# A helical minibinder against a rhodanese domain-containing protein

The target is a rhodanese domain-containing protein, and the sequence shown may be a single domain of it. Its binding site is mostly helical and joins a stretch near the N-terminus to a helix later in the chain. The binder is an 88-residue minibinder that meets this surface with its second and third helices.

Target sequence: MDNYIRSLDMKAIVSAKVEADSFIEMYNKGEAILLDVRYGFEHKVWGLPFTCNIPLNELPDRLGELPNDKIIVCACPESCRSNIAKQYLSLKGFNAKILTCGMLTLMERLKGGKAKDLHLEA

Starting binder: DRELRRRARRLERGFRRLARRVRDFDPDDEDARKLAAMAEANRRVAREVRERVDSGGESREVREGVRALRDNLAALIMLFPMLAAARQ

All structures here are computed rather than measured, so every effect on binding is a prediction. Each variant is built on the running best, initially the starting binder, and compared with it. Edits are always to the binder.

## Val49Ala, Glu61Tyr and Glu64Arg

According to the structural model, Val49Ala, Glu61Tyr and Glu64Arg together increase binding to the target. On helix 3, Tyr61 keeps the glutamate's contact with target Met10 and adds a hydrogen bond to the backbone of target Lys11. Arg64 rests against target Val14, which Glu64 only grazed. On helix 2, the smaller Ala49 largely withdraws from Met10.

An aromatic ring and arginine's long hydrocarbon stem plausibly suit this nonpolar patch better than carboxylates do, although no single edit can take the credit. All three are carried forward in the new running best.

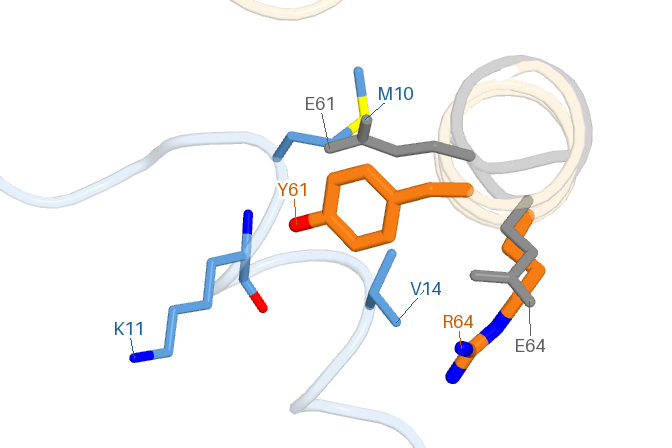
Glu61Tyr and Glu64Arg beside target Met10, Lys11 and Val14, with old side chains in gray, new ones in orange and target residues in blue. Throughout, dashed lines are the polar contacts of just the one model drawn; the text counts only contacts that most of the models share.

## Val45Leu and Ala68Gly

The Val45Leu and Ala68Gly mutations compromise predicted affinity. Leu45, on helix 2, retains the valine's contacts with target Leu8, Asp9 and Ile13 but loses Met10. On helix 3, Gly68 lacks the methyl group that lay against Ile13, and glycine also tends to destabilize helices. Binder Arg44 loses its hydrogen bond to the backbone of target Ile5. Looser packing may explain the result, and neither edit is kept.

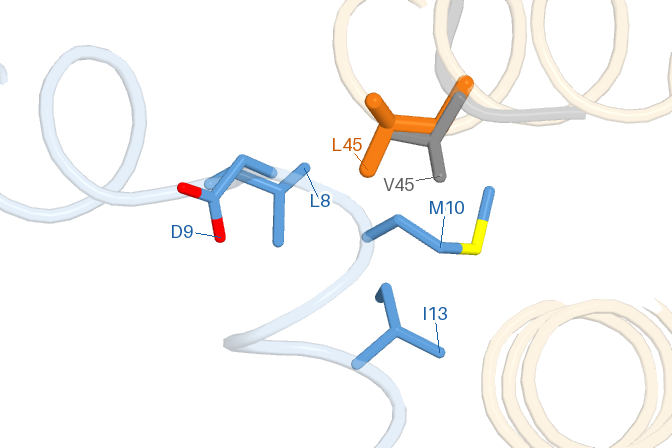
Val45Leu with target Leu8, Asp9, Met10 and Ile13.

## Met38Phe, Gly56Asp and Asn72Asp

Carrying Met38Phe, Gly56Asp and Asn72Asp, the binder forms a modeled interaction weaker than that of the running best. Met38, on helix 2, spans target Met1, Tyr4, Gln87 and Leu91, whereas Phe38 reaches only Tyr4 and Leu91. A rigid ring may fit less readily than a flexible chain. Binder Asn42 also loses its hydrogen bond to Tyr4.

Asp72 preserves the asparagine's bond to target Gln87, and loop position 56 stays clear of the target. The edits are dropped.

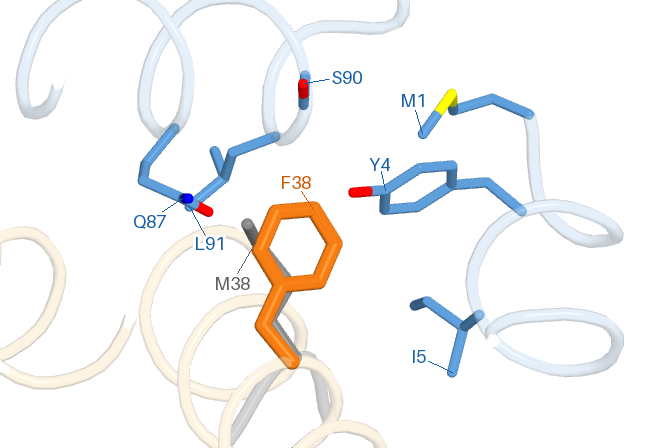
Met38Phe with target Met1, Tyr4, Ile5, Gln87, Ser90 and Leu91.

## Ala41Ile and Ala68Trp

In the structural model, Ala41Ile with Ala68Trp sharply decreases binding. Ile41, on helix 2, touches target Ile5 and Leu8 just as alanine did, while Trp68 extends from target Ile13 to Val14 and Lys17. However, binder Asn42 loses its bond to target Tyr4, and binder Arg44 releases the backbone of Ile5 and Leu8. The added bulk may push helix 2 away from its polar partners. Both alanines stay.

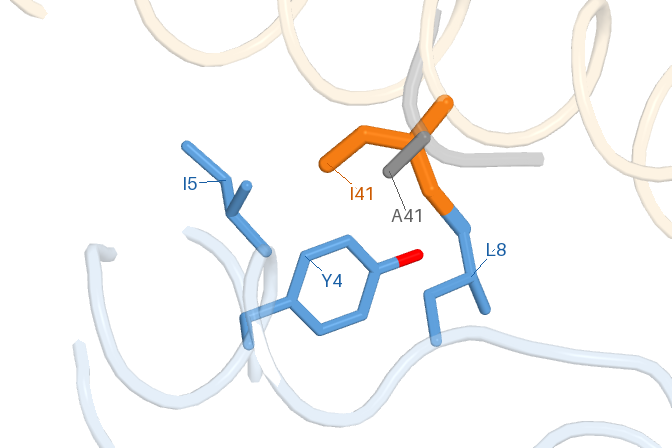
Ala41Ile with target Tyr4, Ile5 and Leu8.

## Met38Ser, Gly65Ser and Met82Asp

The Met38Ser, Gly65Ser and Met82Asp mutations severely compromise computed affinity. Ser38 is too short to replace the methionine's broad packing, and binder Asn42 again loses target Tyr4. Near the end of helix 3, Asp82 abandons the contact Met82 made with target Leu56, a nonpolar partner ill suited to a carboxylate. Ser65 gains a firmer contact with target Met10, but removing both methionines probably outweighs it. The variant is set aside.

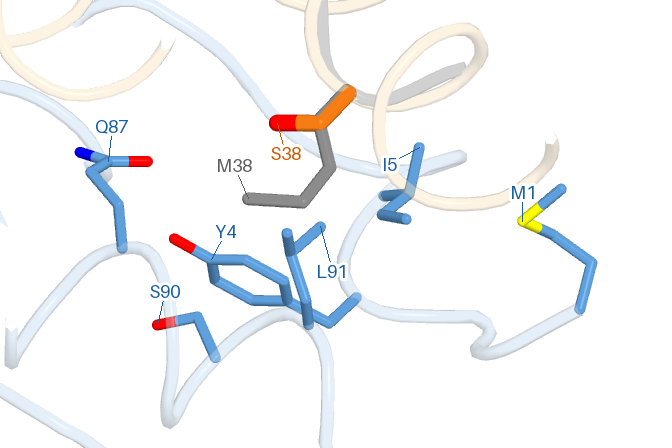
Met38Ser with target Met1, Tyr4, Ile5, Gln87, Ser90 and Leu91.

## Leu35Pro, Arg64Tyr and Leu79Ile

With Leu35Pro, Arg64Tyr and Leu79Ile, the predicted interaction is much weaker than that of the running best. Pro35 skims target Leu91 as leucine did, but proline lacks the amide hydrogen a helix needs. Distortion of helix 2 could explain why binder Asp31 loses target Leu91 and its salt bridge to target Lys92, and why binder Lys34 loses target Met1.

Tyr64 gives up most of the contact with target Val14. Ile79, on helix 3, adds target Ile84 and Leu91 to the leucine's partners, Gln87 and Tyr88. None of the edits is retained.

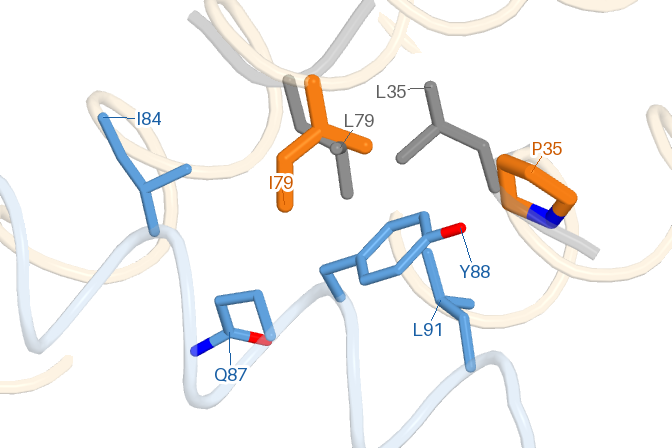
Leu79Ile and Leu35Pro with target Ile84, Gln87, Tyr88 and Leu91.

## Lys34Tyr and Ala75Gln

According to the structural model, Lys34Tyr and Ala75Gln greatly decrease binding. In the running best, Lys34 on helix 2 lies along target Met1 and Leu91, and Ala75 on helix 3 sits against target Asn83 and Ile84. The variant cannot be placed reliably on the target, so its contacts offer no explanation. Crowding where only a methyl group sat is one possibility. The running best stands.

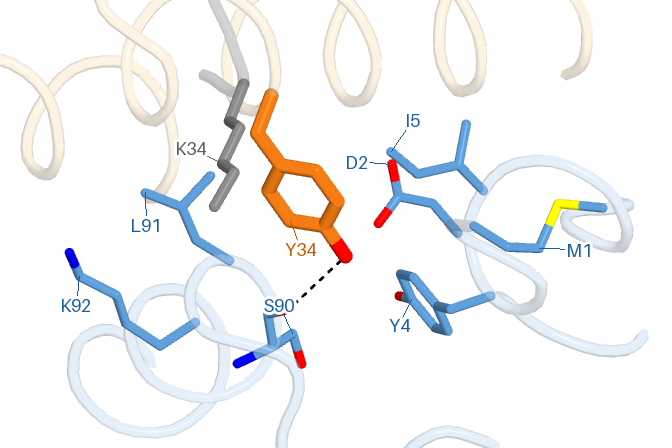
Lys34Tyr with target Met1, Asp2, Tyr4, Ile5, Ser90, Leu91 and Lys92.

## Lys34Tyr and Asn42Met

The Lys34Tyr and Asn42Met mutations strongly compromise predicted affinity. Tyr34 keeps target Met1 and Leu91 and adds Ile5, but binder Met38, one turn away, loses target Met1, Gln87 and Leu91. The ring may be displacing its neighbor. Met42 trades the asparagine's hydrogen bond to target Tyr4 for nonpolar contact with target Leu8.

Because Tyr34 permits a defined complex here, the previous variant's uncertain placement may owe more to Gln75. Neither edit is adopted.

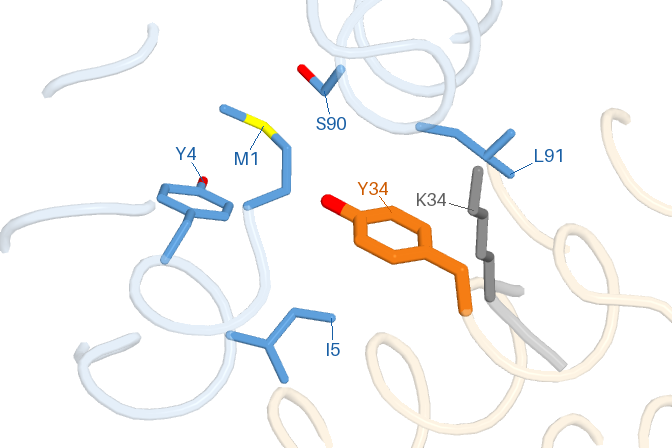
Lys34Tyr with target Met1, Tyr4, Ile5, Ser90 and Leu91.

## Ala49Phe and Asp71Asn

Carrying Ala49Phe and Asp71Asn, the binder is expected to interact more weakly than the running best. Phe49 covers target Met10, Ile13 and Val14, far more than alanine reached, but binder Tyr61 loses its bond to the backbone of target Lys11. On helix 3, neutral Asn71 gives up the salt bridge to target Lys17 and makes a backbone hydrogen bond with target Asn83. The new packing apparently fails to repay these polar losses, and the pair is discarded.

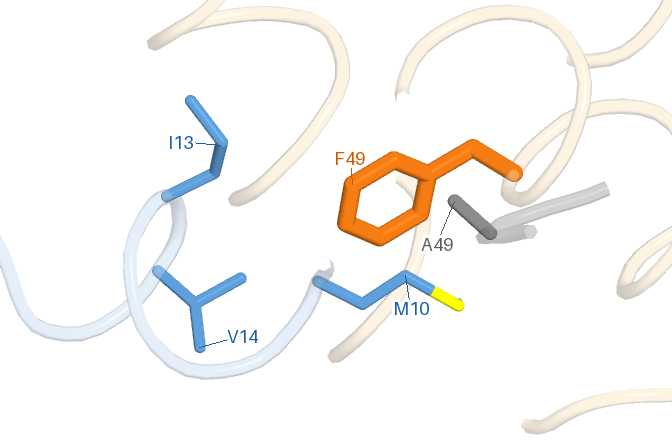
Ala49Phe with target Met10, Ile13 and Val14.

## Asp71Ser and Leu76Val

The structural model shows Asp71Ser and Leu76Val decreasing binding by a wide margin. Ser71 hydrogen-bonds to target Asn83 but, like asparagine, cannot form the salt bridge with target Lys17. Val76 keeps the leucine's contact with target Gln87, though valine is less favorable in a helix.

On helix 2, Met38 loses target Met1 and Tyr4, and Asn42 loses its bond to Tyr4. These distant changes suggest a shift in how the binder sits. The edits go no further.

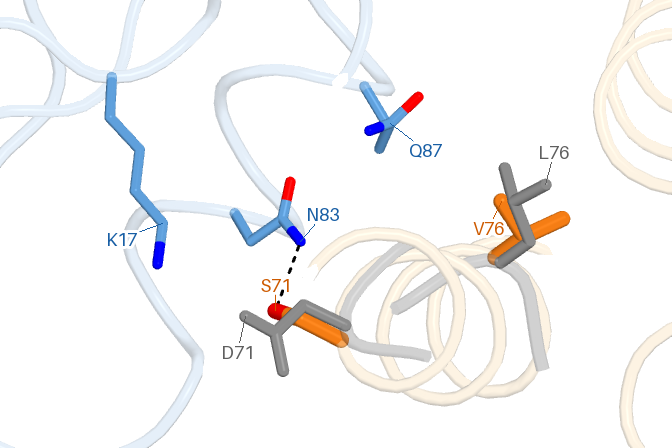
Asp71Ser and Leu76Val with target Lys17, Asn83 and Gln87.

## Asp31Tyr, Lys34Phe and Met78Ile

The Asp31Tyr, Lys34Phe and Met78Ile mutations heavily compromise modeled affinity. Tyr31 touches and hydrogen-bonds to target Lys92, but the aspartate's salt bridge and its contact with target Leu91 are gone. Phe34 adds target Ile5, as tyrosine did, and binder Met38 again suffers, losing target Met1 and Tyr4. Binder Asn42 loses Tyr4 too.

On helix 3, Ile78 keeps target Ile84 but no longer reaches Cys80. Rings at this end of helix 2 seem to disturb more than they add, and the running best is unchanged.

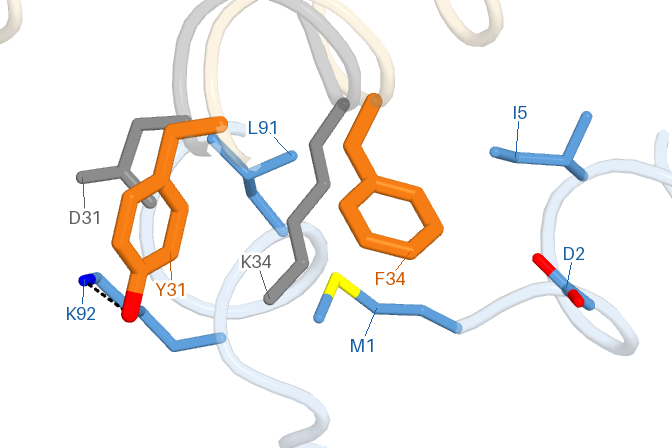
Lys34Phe and Asp31Tyr with target Met1, Asp2, Ile5, Leu91 and Lys92.

## Glu48Gln and Ala68Asn

With Glu48Gln and Ala68Asn, the binder's computed interaction is stronger than that of the running best. Where Ala68 simply touched target Ile13, Asn68 hydrogen-bonds to that residue's backbone and leans against target Lys17. Binder Tyr61 also gains contact with target Val14.

A compact amide can satisfy a backbone group that glycine and tryptophan at position 68 left unbonded, making Asn68 the likelier contributor. Position 48, on helix 2, has no lasting target contact before or after, but removing its charge could still matter. Both edits enter the new running best.

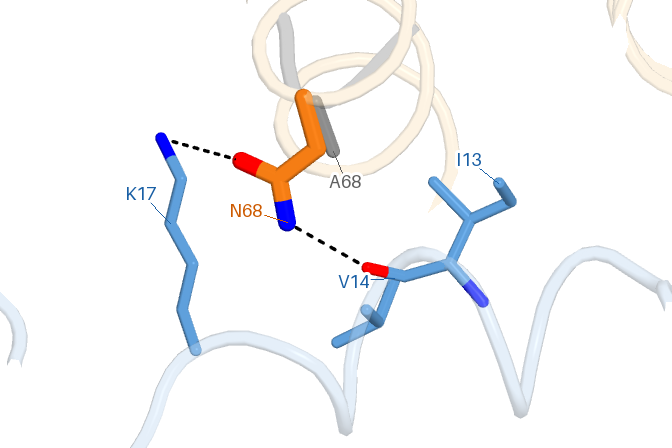
Ala68Asn with target Ile13, Val14 and Lys17.

## Ser55Arg and Pro81Val

According to the structural model, Ser55Arg and Pro81Val leave binding essentially unaffected. Neither position, on helices 2 and 3 respectively, engages the target with its old or new side chain, which probably explains the tolerance. Binder Leu83 loses contact with target Tyr88 at no evident net cost. The edits are not carried forward.

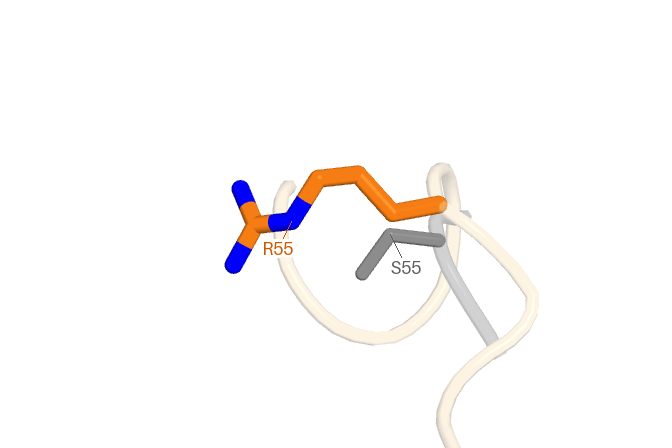
Ser55Arg, with no target residue near enough to be drawn.

## Glu3Arg and Gly65Val

The Glu3Arg and Gly65Val mutations largely spare predicted affinity. Position 3 lies on helix 1, out of contact with the target. On helix 3, Val65 settles against target Met10, whereas glycine only brushed Met10, Ile13 and Val14. There appears to be room for a modest side chain here, but no clear benefit, so the running best stays.

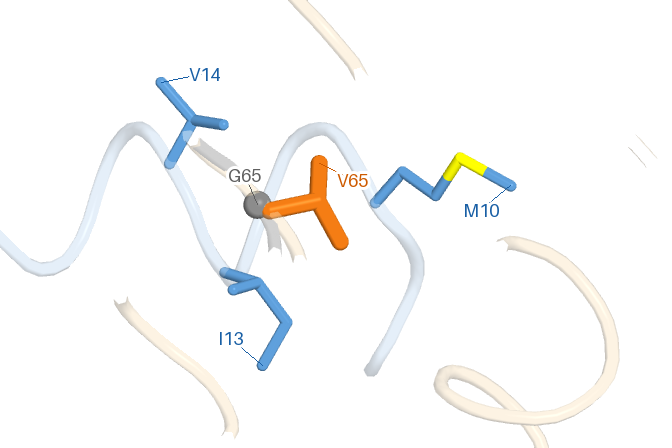
Gly65Val with target Met10, Ile13 and Val14.

## Arg44Ser, Leu69Ile and Ala75Met

Carrying Arg44Ser, Leu69Ile and Ala75Met, the binder forms a modeled interaction far weaker than that of the running best. Arginine's long side chain donates hydrogen bonds to the backbone of target Ile5 and Leu8, and Ser44 cannot span that gap. Ile69 preserves the leucine's contact with target Ile13. Met75 keeps target Asn83 and Ile84 and adds Gln87.

The lost backbone bonds are the clearest suspect, although this variant also shares an enlarged position 75 with the glutamine variant. It is not kept.

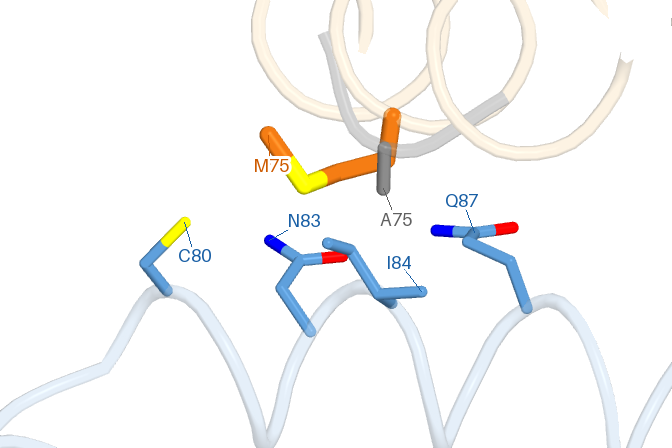
Ala75Met with target Cys80, Asn83, Ile84 and Gln87.

## Asp31Met, Ala37Ile and Asn42Trp

In the structural model, Asp31Met, Ala37Ile and Asn42Trp steeply decrease binding. Met31 touches target Leu91 and Lys92 but has no charge to pair with the lysine. Ile37 contacts target Ile5, as alanine already did. Trp42 exchanges the bond to target Tyr4 for packing against target Leu8 and Ile13.

Binder Lys34 loses Leu91, and binder Met38 loses target Met1 and Gln87. Hydrophobic bulk again seems a poor substitute for well-placed polar groups on helix 2, and the edits are left behind.

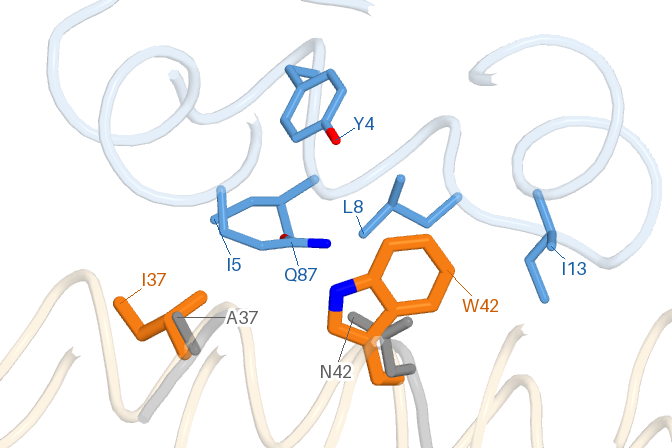
Asn42Trp and Ala37Ile with target Tyr4, Ile5, Leu8, Ile13 and Gln87.

## Met38Gln, Ala41Met and Leu79Ile

The Met38Gln, Ala41Met and Leu79Ile mutations greatly compromise expected affinity. Gln38 is close to methionine in length but polar, and it retains only a faint contact with target Gln87. Met41, despite its size, loses the alanine's contact with target Leu8. Ile79 holds target Gln87 and Tyr88 as leucine did.

Binder Lys34, Ala37 and Asn42 lose target Met1, Ile5 and Tyr4 respectively, suggesting that helix 2 has lifted from the target's N-terminal stretch. These edits are also dropped.

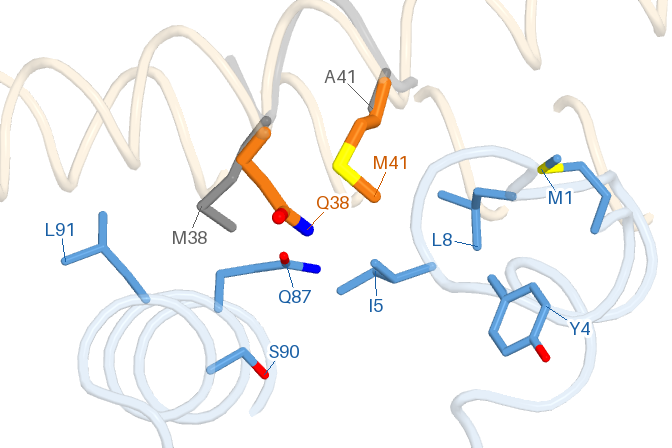
Met38Gln and Ala41Met with target Met1, Tyr4, Ile5, Leu8, Gln87, Ser90 and Leu91.

## The final design

The overall best carries Glu48Gln, Val49Ala, Glu61Tyr, Glu64Arg and Ala68Asn. It is predicted to bind better than the starting binder, and its interface is modeled with confidence.

Final binder: DRELRRRARRLERGFRRLARRVRDFDPDDEDARKLAAMAEANRRVARQARERVDSGGESRYVRRGVRNLRDNLAALIMLFPMLAAARQ

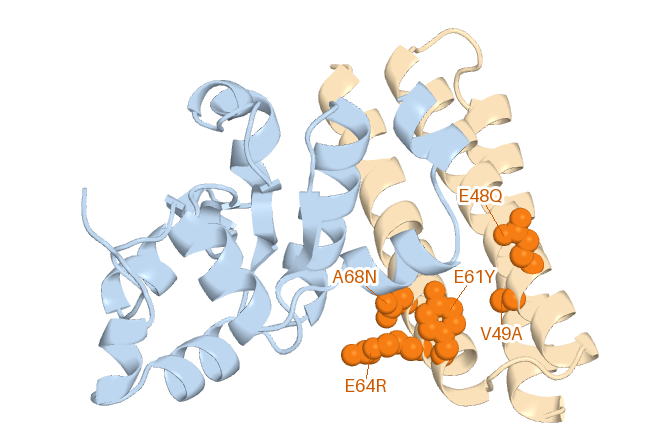
The whole final complex, with the target in pale blue, the binder in pale orange and side chains that differ from the start as orange spheres.

## What the target wants from a binder

Because the edits came in groups, these preferences are inferences. On helix 2, the predictions favor a flexible, nonpolar Met38 bridging target Met1, Tyr4, Gln87 and Leu91, with small alanines at 37 and 41 and valine at 45. Polar side chains surround this packing: Asp31 pairs with target Lys92, Asn42 bonds to target Tyr4, and Arg44 reaches the backbone of target Ile5 and Leu8.

On helix 3, they favor Tyr61 and Arg64 over target Met10 and Val14, a compact hydrogen-bonding side chain at 68 for the backbone of target Ile13, and a negative charge at 71 for target Lys17. Further along, a small Ala75 fits against target Asn83 and Ile84, while nonpolar Met78, Leu79 and Met82 cover target Ile84, Tyr88 and Leu56.

The predictions disfavor rings at binder position 34, proline at 35, replacement of Met38, added bulk at 41 or 75, and the exchange of salt bridges or hydrogen bonds for hydrophobic contact. The favored designs add hydrogen bonds to the target's backbone from helix 3 while leaving the polar anchors of helix 2 in place.